Q: The site on this target, a DUF4143 domain-containing protein from Actinomycetes, mixes greasy side chains on strands and a helix with polar and charged neighbours. How does a minibinder cover the first kind while accommodating the second?

The target: MDVILENRQRQVVAIEVKAASTVRSDDFTGLRRVADRLGDDLIAGIVLYTGTSTLPFGDRMRAVPVSALWQL

The starting binder: ESRKKWKIRIKIRNPNNGREEEVTIYLTYDRKKGILRIRVELNKEELDEWEGELKVSEDEEEKLMLLIGAAIFAAIEIRLEQRASSS

A: It begins with a helix against the hydrophobic surface and its fourth strand alongside a target strand. Every structure and outcome here is a computed view of the interface, not a laboratory measurement.

Q: Take asparagine in place of the binder's Trp50, a strand residue resting on the target's Leu5, Glu6, Asn7 and Val13. Is predicted affinity intact?

A: No, it drops sharply, and the mutant has no reliable placement on the target. A small polar amide probably cannot replace the ring's broad cover. The start remains the running best.

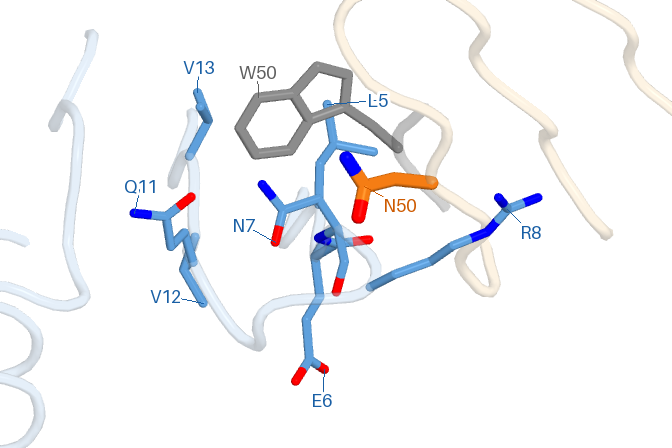
Asparagine in place of Trp50, overlaid on the earlier pose near target Leu5, Glu6, Asn7 and Val13, with the old side chain gray, the new orange and the target blue. Throughout, dashed lines are the polar contacts of just the one model drawn; the text counts only contacts that most of the models share.

Q: On the binder's helix, Arg79 hydrogen-bonds to the target's Gln11. Does alanine in its place favour predicted binding or disfavour it?

A: Disfavours it, leaving the docking uncertain. Alanine offers no polar group, which may matter in this version of the interface. Arginine stays.

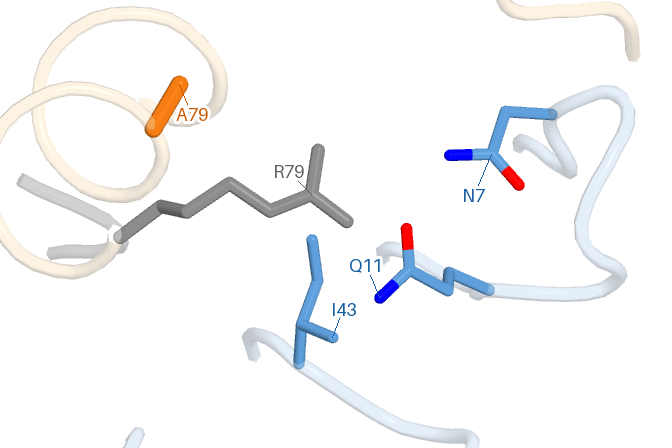
Alanine in place of Arg79, with target Asn7, Gln11 and Ile43.

Q: Glu81, on the same helix, forms a salt bridge with the target's Arg62. Briefly: valine in its place, and modelled binding?

A: Impairs it, and no trustworthy arrangement emerges. Valine cannot pair with the charge and suits helices less well, so either could contribute. Glutamate stays.

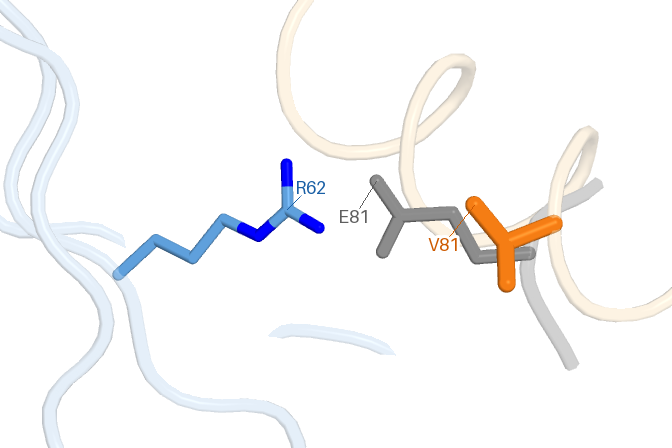
Valine in place of Glu81, with target Arg62.

Q: The binder's helical Leu67 touches the target's Val66. With methionine in its place, is the mutant predicted to hold on as well as before?

A: Yes, and far better. Met67 keeps Val66 and reaches the target's Val17, Leu48 and Trp70, while binder Glu77 gains a salt bridge to Arg62. The longer, flexible chain seems to fit where branched leucine falls short. This becomes the running best.

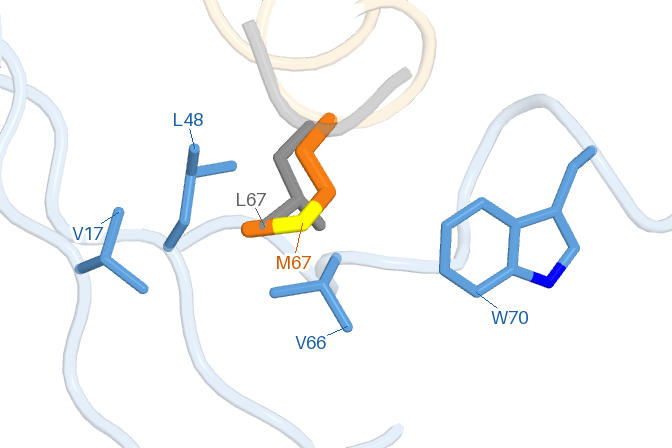
Methionine in place of Leu67, with target Val17, Leu48, Val66 and Trp70.

Q: Binder Trp50 now touches the target's Ile43 as well as Leu5, Glu6, Asn7 and Val13. Claim: phenylalanine in its place gives a better predicted binder than the running best. Agree or disagree?

A: Agree, it is predicted to bind better. Phe50 keeps the same partners, though the Glu77 salt bridge goes. A compact, wholly nonpolar ring may sit more comfortably, but the contacts don't establish that. Phe50 is carried forward.

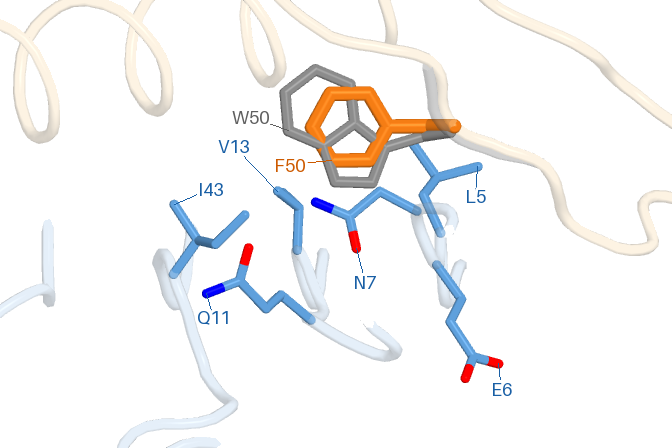
Phenylalanine in place of Trp50, with target Leu5, Glu6, Asn7, Val13 and Ile43.

Q: Next door, binder Glu51 makes a backbone hydrogen bond with the target's Glu6. Does phenylalanine in its place leave predicted affinity intact?

A: It actually increases. The backbone bond persists, and binder Met67 regains a lapsed contact with target Leu48. Phenylalanine suits strands and removes a negative charge near Glu6, both plausible reasons. It joins the running best.

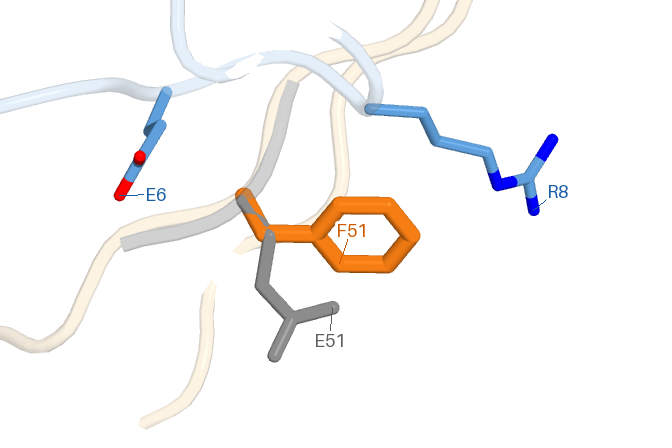
Phenylalanine in place of Glu51, with target Glu6 and Arg8.

Q: Now a combination: aspartate in place of Glu49, a strand residue paired with the target's Arg8; methionine in place of Leu66, which touches target Trp70; and phenylalanine in place of Ala75, on target Val13. Is modelled binding favoured or disfavoured?

A: Strongly disfavoured. The old partners remain, Phe75 adds target Ile43, and the helix picks up target Val3, Val64 and Leu69. But Phe50 loses Ile43, Met67 loses Leu48, and binder Lys63 leaves Trp70. The new ring may crowd Phe50 and shift the helix, though no mutation can be singled out. None is kept.

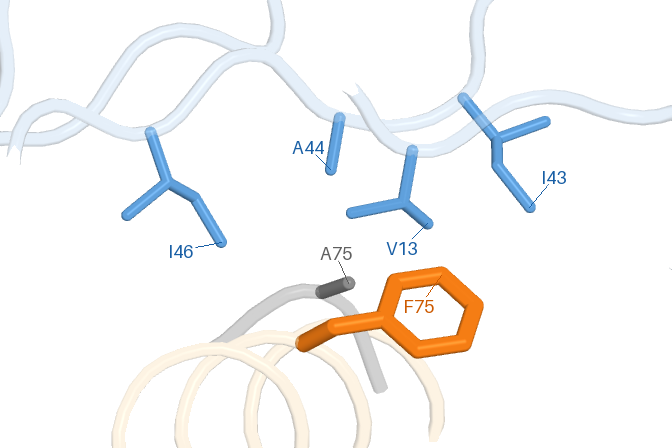
Phenylalanine in place of Ala75, with target Val13, Ile43, Ala44 and Ile46.

Q: Late in the binder's helix, Gln82 lies against the target's Arg60. Briefly: arginine in its place, and predicted binding?

A: No real effect. Arg82 forms a salt bridge with target Asp59 but still lies against the like-charged Arg60, so attraction and repulsion may cancel. Glutamine stays.

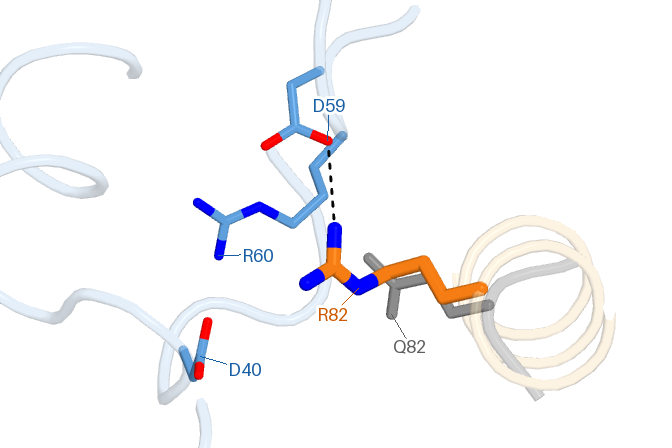
Arginine in place of Gln82, with target Asp40, Asp59 and Arg60.

Q: The binder's helical Ala70 touches the target's Leu69. With leucine in its place, does the mutant hold on as well in the prediction?

A: Yes, about as well. Leu70 adds the target's Val64 and Ala68, while binder Lys63 and Leu66 lose target Trp70. That looks like an even trade, and the running best is unchanged.

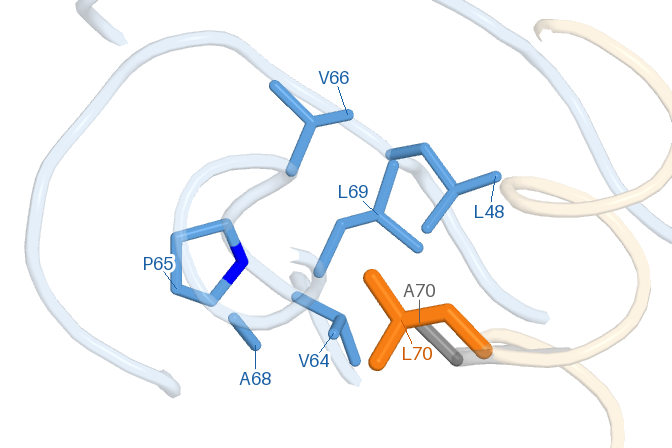
Leucine in place of Ala70, with target Val64, Ala68 and Leu69.

Q: Glu53, on the binder's fourth strand, only grazes the target's Ile4. Claim: arginine in its place improves predicted binding. Agree or disagree?

A: Disagree; predicted binding is far worse, with no dependable docking. So slight a contact doesn't explain this, though reversing the charge might disturb the strand. Glutamate stays.

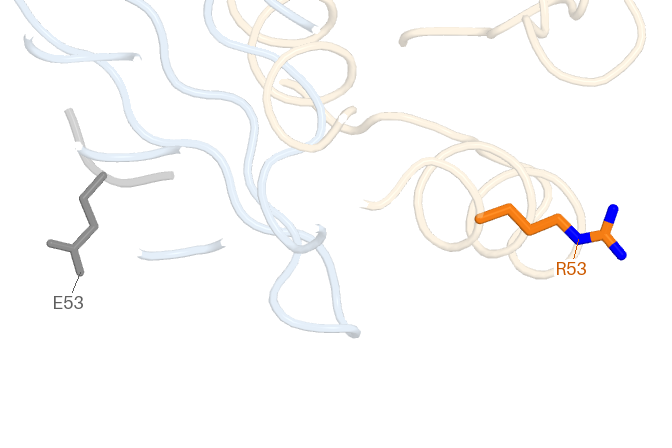
Arginine in place of Glu53, overlaid on the earlier pose, with no target residue close enough to draw.

Q: Asn16, in a binder loop, has no lasting contact with the target. Does serine in its place leave predicted affinity intact?

A: Yes, it is intact. Serine also stays clear of the target, and binder Lys63 slips off Trp70 at no evident cost. The mutation is not adopted here.

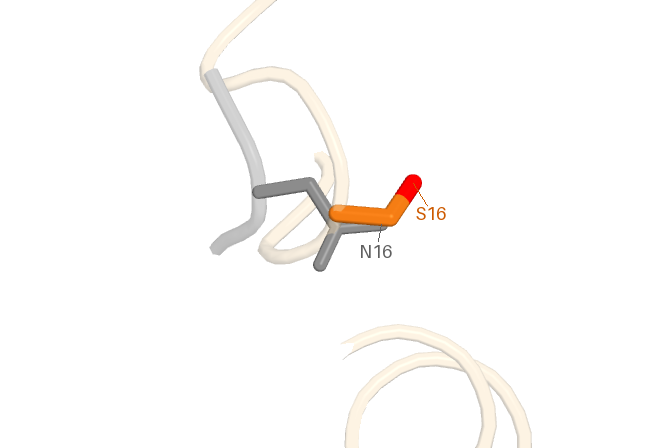
Serine in place of Asn16, with no target residue close enough to draw.

Q: Lys33 is another binder loop residue away from the interface. Does arginine in its place favour or disfavour computed binding?

A: Neither, it seems. The charge is conserved and no contact forms. Lys63 again loses the target's Trp70, suggesting that contact is dispensable. Lysine stays.

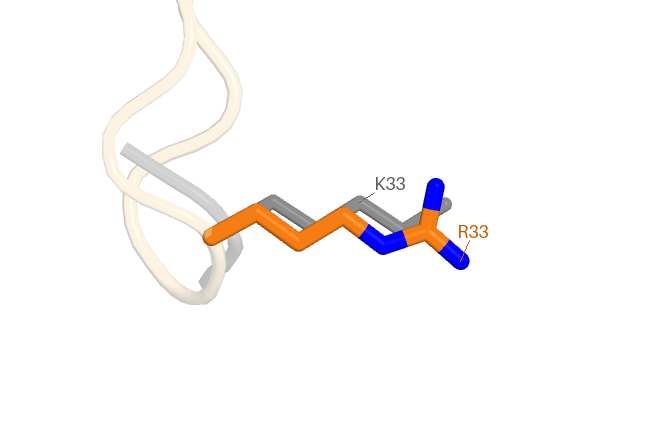
Arginine in place of Lys33, with no target residue close enough to draw.

Q: Gly52, on the binder's fourth strand, brushes the target's Ile4 and Leu5. Briefly: leucine in its place, and predicted binding?

A: Impairs it, although Leu52 settles against target Val3 and Leu5. The added bulk may keep the strands from lying close, so extra hydrophobic contact need not help. Glycine stays.

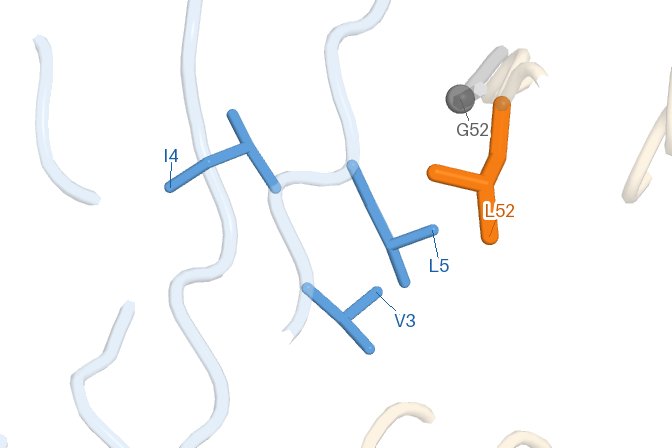
Leucine in place of Gly52, with target Val3, Ile4 and Leu5.

Q: The binder's helical Gly69 just reaches the target's Leu69. With tyrosine in its place, is the modelled hold as good as before?

A: No, it is much weaker. Tyr69 leans on Leu69, but binder Met67 loses target Val66, and Lys63 loses Trp70. The ring probably wedges the helix out of position. The mutant is set aside.

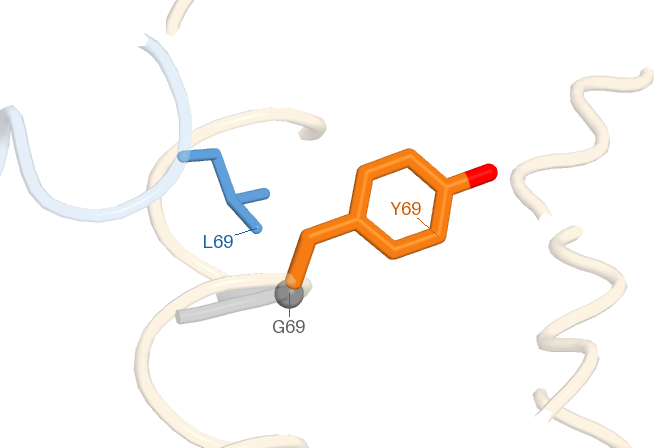
Tyrosine in place of Gly69, with target Leu69.

Q: Consider threonine in place of Asp48, a strand residue that touches and hydrogen-bonds to target Asn7; arginine in place of Phe51, backbone-bonded to target Glu6; and isoleucine in place of Met67, on target Val17, Leu48, Val66 and Trp70. Claim: this mutant beats the running best in predicted binding. Agree or disagree?

A: Disagree; it is predicted to bind far worse. The hydrogen bonds survive, but Thr48 fits less closely against Asn7, Ile67 retains only Leu48 and Val66, and binder Glu49 loses its salt bridge to target Arg8. Isoleucine's shorter reach and a positive charge near Arg8 are both suspects, with neither isolated. None is kept.

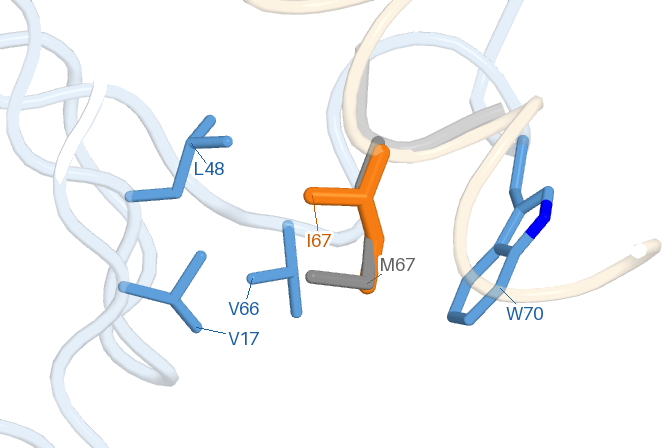
Isoleucine in place of Met67, with target Val17, Leu48, Val66 and Trp70.

Q: Take tyrosine in place of Phe50, on target Leu5, Glu6, Asn7, Val13 and Ile43; threonine in place of Lys63, on target Trp70; and glycine in place of Ala71, on target Ile15, Ile46 and Leu48. Is predicted affinity intact?

A: No, it falls steeply. Tyr50 loses Ile43, Thr63 makes no stable contact, and Gly71 hardly reaches alanine's partners, although binder Ile68 gains target Val3. Glycine could leave a cavity and loosen the helix, and tyrosine's hydroxyl may suit the patch poorly, but their effects can't be separated. The running best stands.

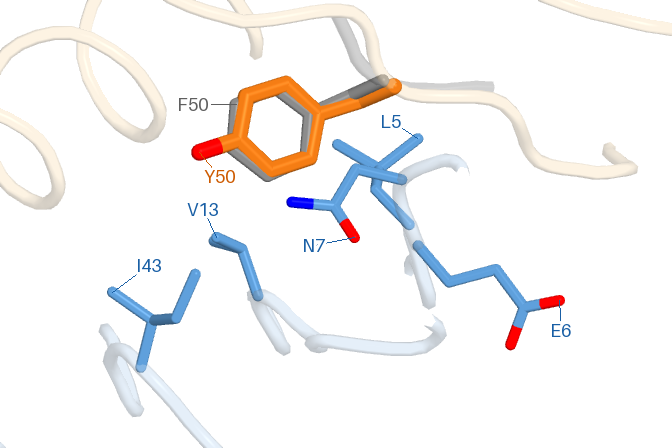
Tyrosine in place of Phe50, with target Leu5, Glu6, Asn7, Val13 and Ile43.

Q: In the running best, binder Arg79 rests on the target's Ile43. Does serine in its place favour or disfavour predicted binding?

A: Neither, it seems. Ser79 only skims Ile43, while binder Gln82 gains a hydrogen bond to target Asp59. Alanine's earlier cost may reflect its lack of polarity, or a starting interface that relied more on arginine. Serine is not adopted.

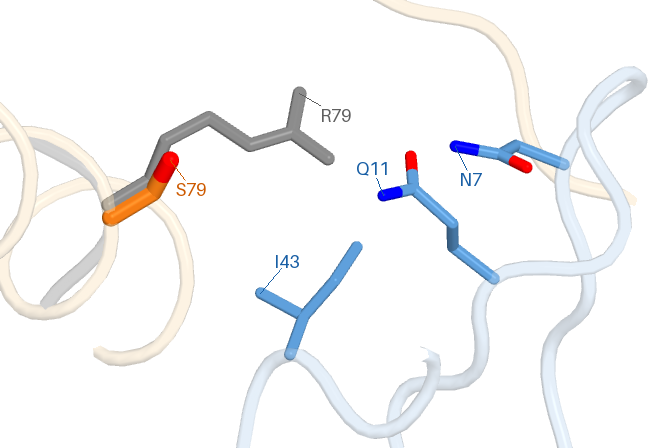
Serine in place of Arg79, with target Asn7, Gln11 and Ile43.

Q: Combine serine in place of loop residue Asn16 and leucine in place of Glu22 on the second strand, neither in regular contact with the target, with leucine in place of Ala70, on target Leu69. Briefly: the effect on predicted binding?

A: Improves it. Leu70 spreads over the target's Leu48, Val64, Val66, Ala68 and Leu69, while binder Lys63 and Leu66 release Trp70. Ser16 and Leu22 remain off the interface. Ser16 and Leu70 are each neutral alone, and Leu22 is never tried alone, so the gain may come from Leu22 acting through the fold or from the combination. All are carried forward.

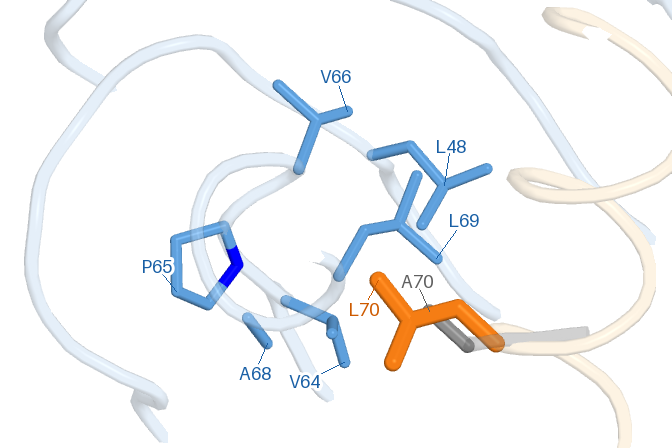
Leucine in place of Ala70, with target Leu48, Val64, Val66, Ala68 and Leu69.

Q: Which design is best overall?

A: That last mutant, carrying Ser16, Leu22, Phe50, Phe51, Met67 and Leu70. It is predicted to bind far better than the start, with a confidently modelled interface.

Its sequence: ESRKKWKIRIKIRNPSNGREELVTIYLTYDRKKGILRIRVELNKEELDEFFGELKVSEDEEEKLMLMIGLAIFAAIEIRLEQRASSS

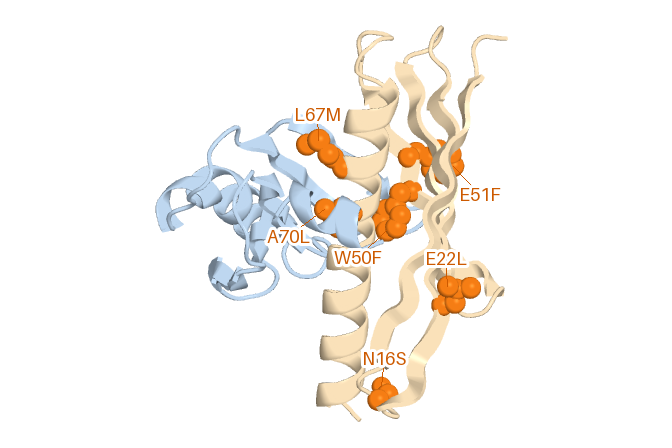
The whole final complex, with the target pale blue, the binder pale orange and side chains that differ from the start as orange spheres.

Q: What does this target want from a binder?

A: The predictions favour a strand and a helix fitted closely to its hydrophobic surface. On the strand, they favour phenylalanine at 50 over target Leu5, Val13 and Ile43, and another at 51, whose backbone bonds to Glu6. Binder Asp48 and Glu49 meet target Asn7 and Arg8.

On the helix, they favour long, flexible methionine at 67, reaching target Val17, Leu48 and Val66, and accommodate leucine at 70. The best design keeps small alanines at 71, against target Ile15, Ile46 and Leu48, and at 75, against Val13, though neither is tested alone. Glutamate at 81 pairs with target Arg62.

They argue against a small polar residue at binder position 50, bulk at glycines 52 and 69, arginine at 53 and valine at 81. Added contact seems useful only when it leaves the strand and helix well seated.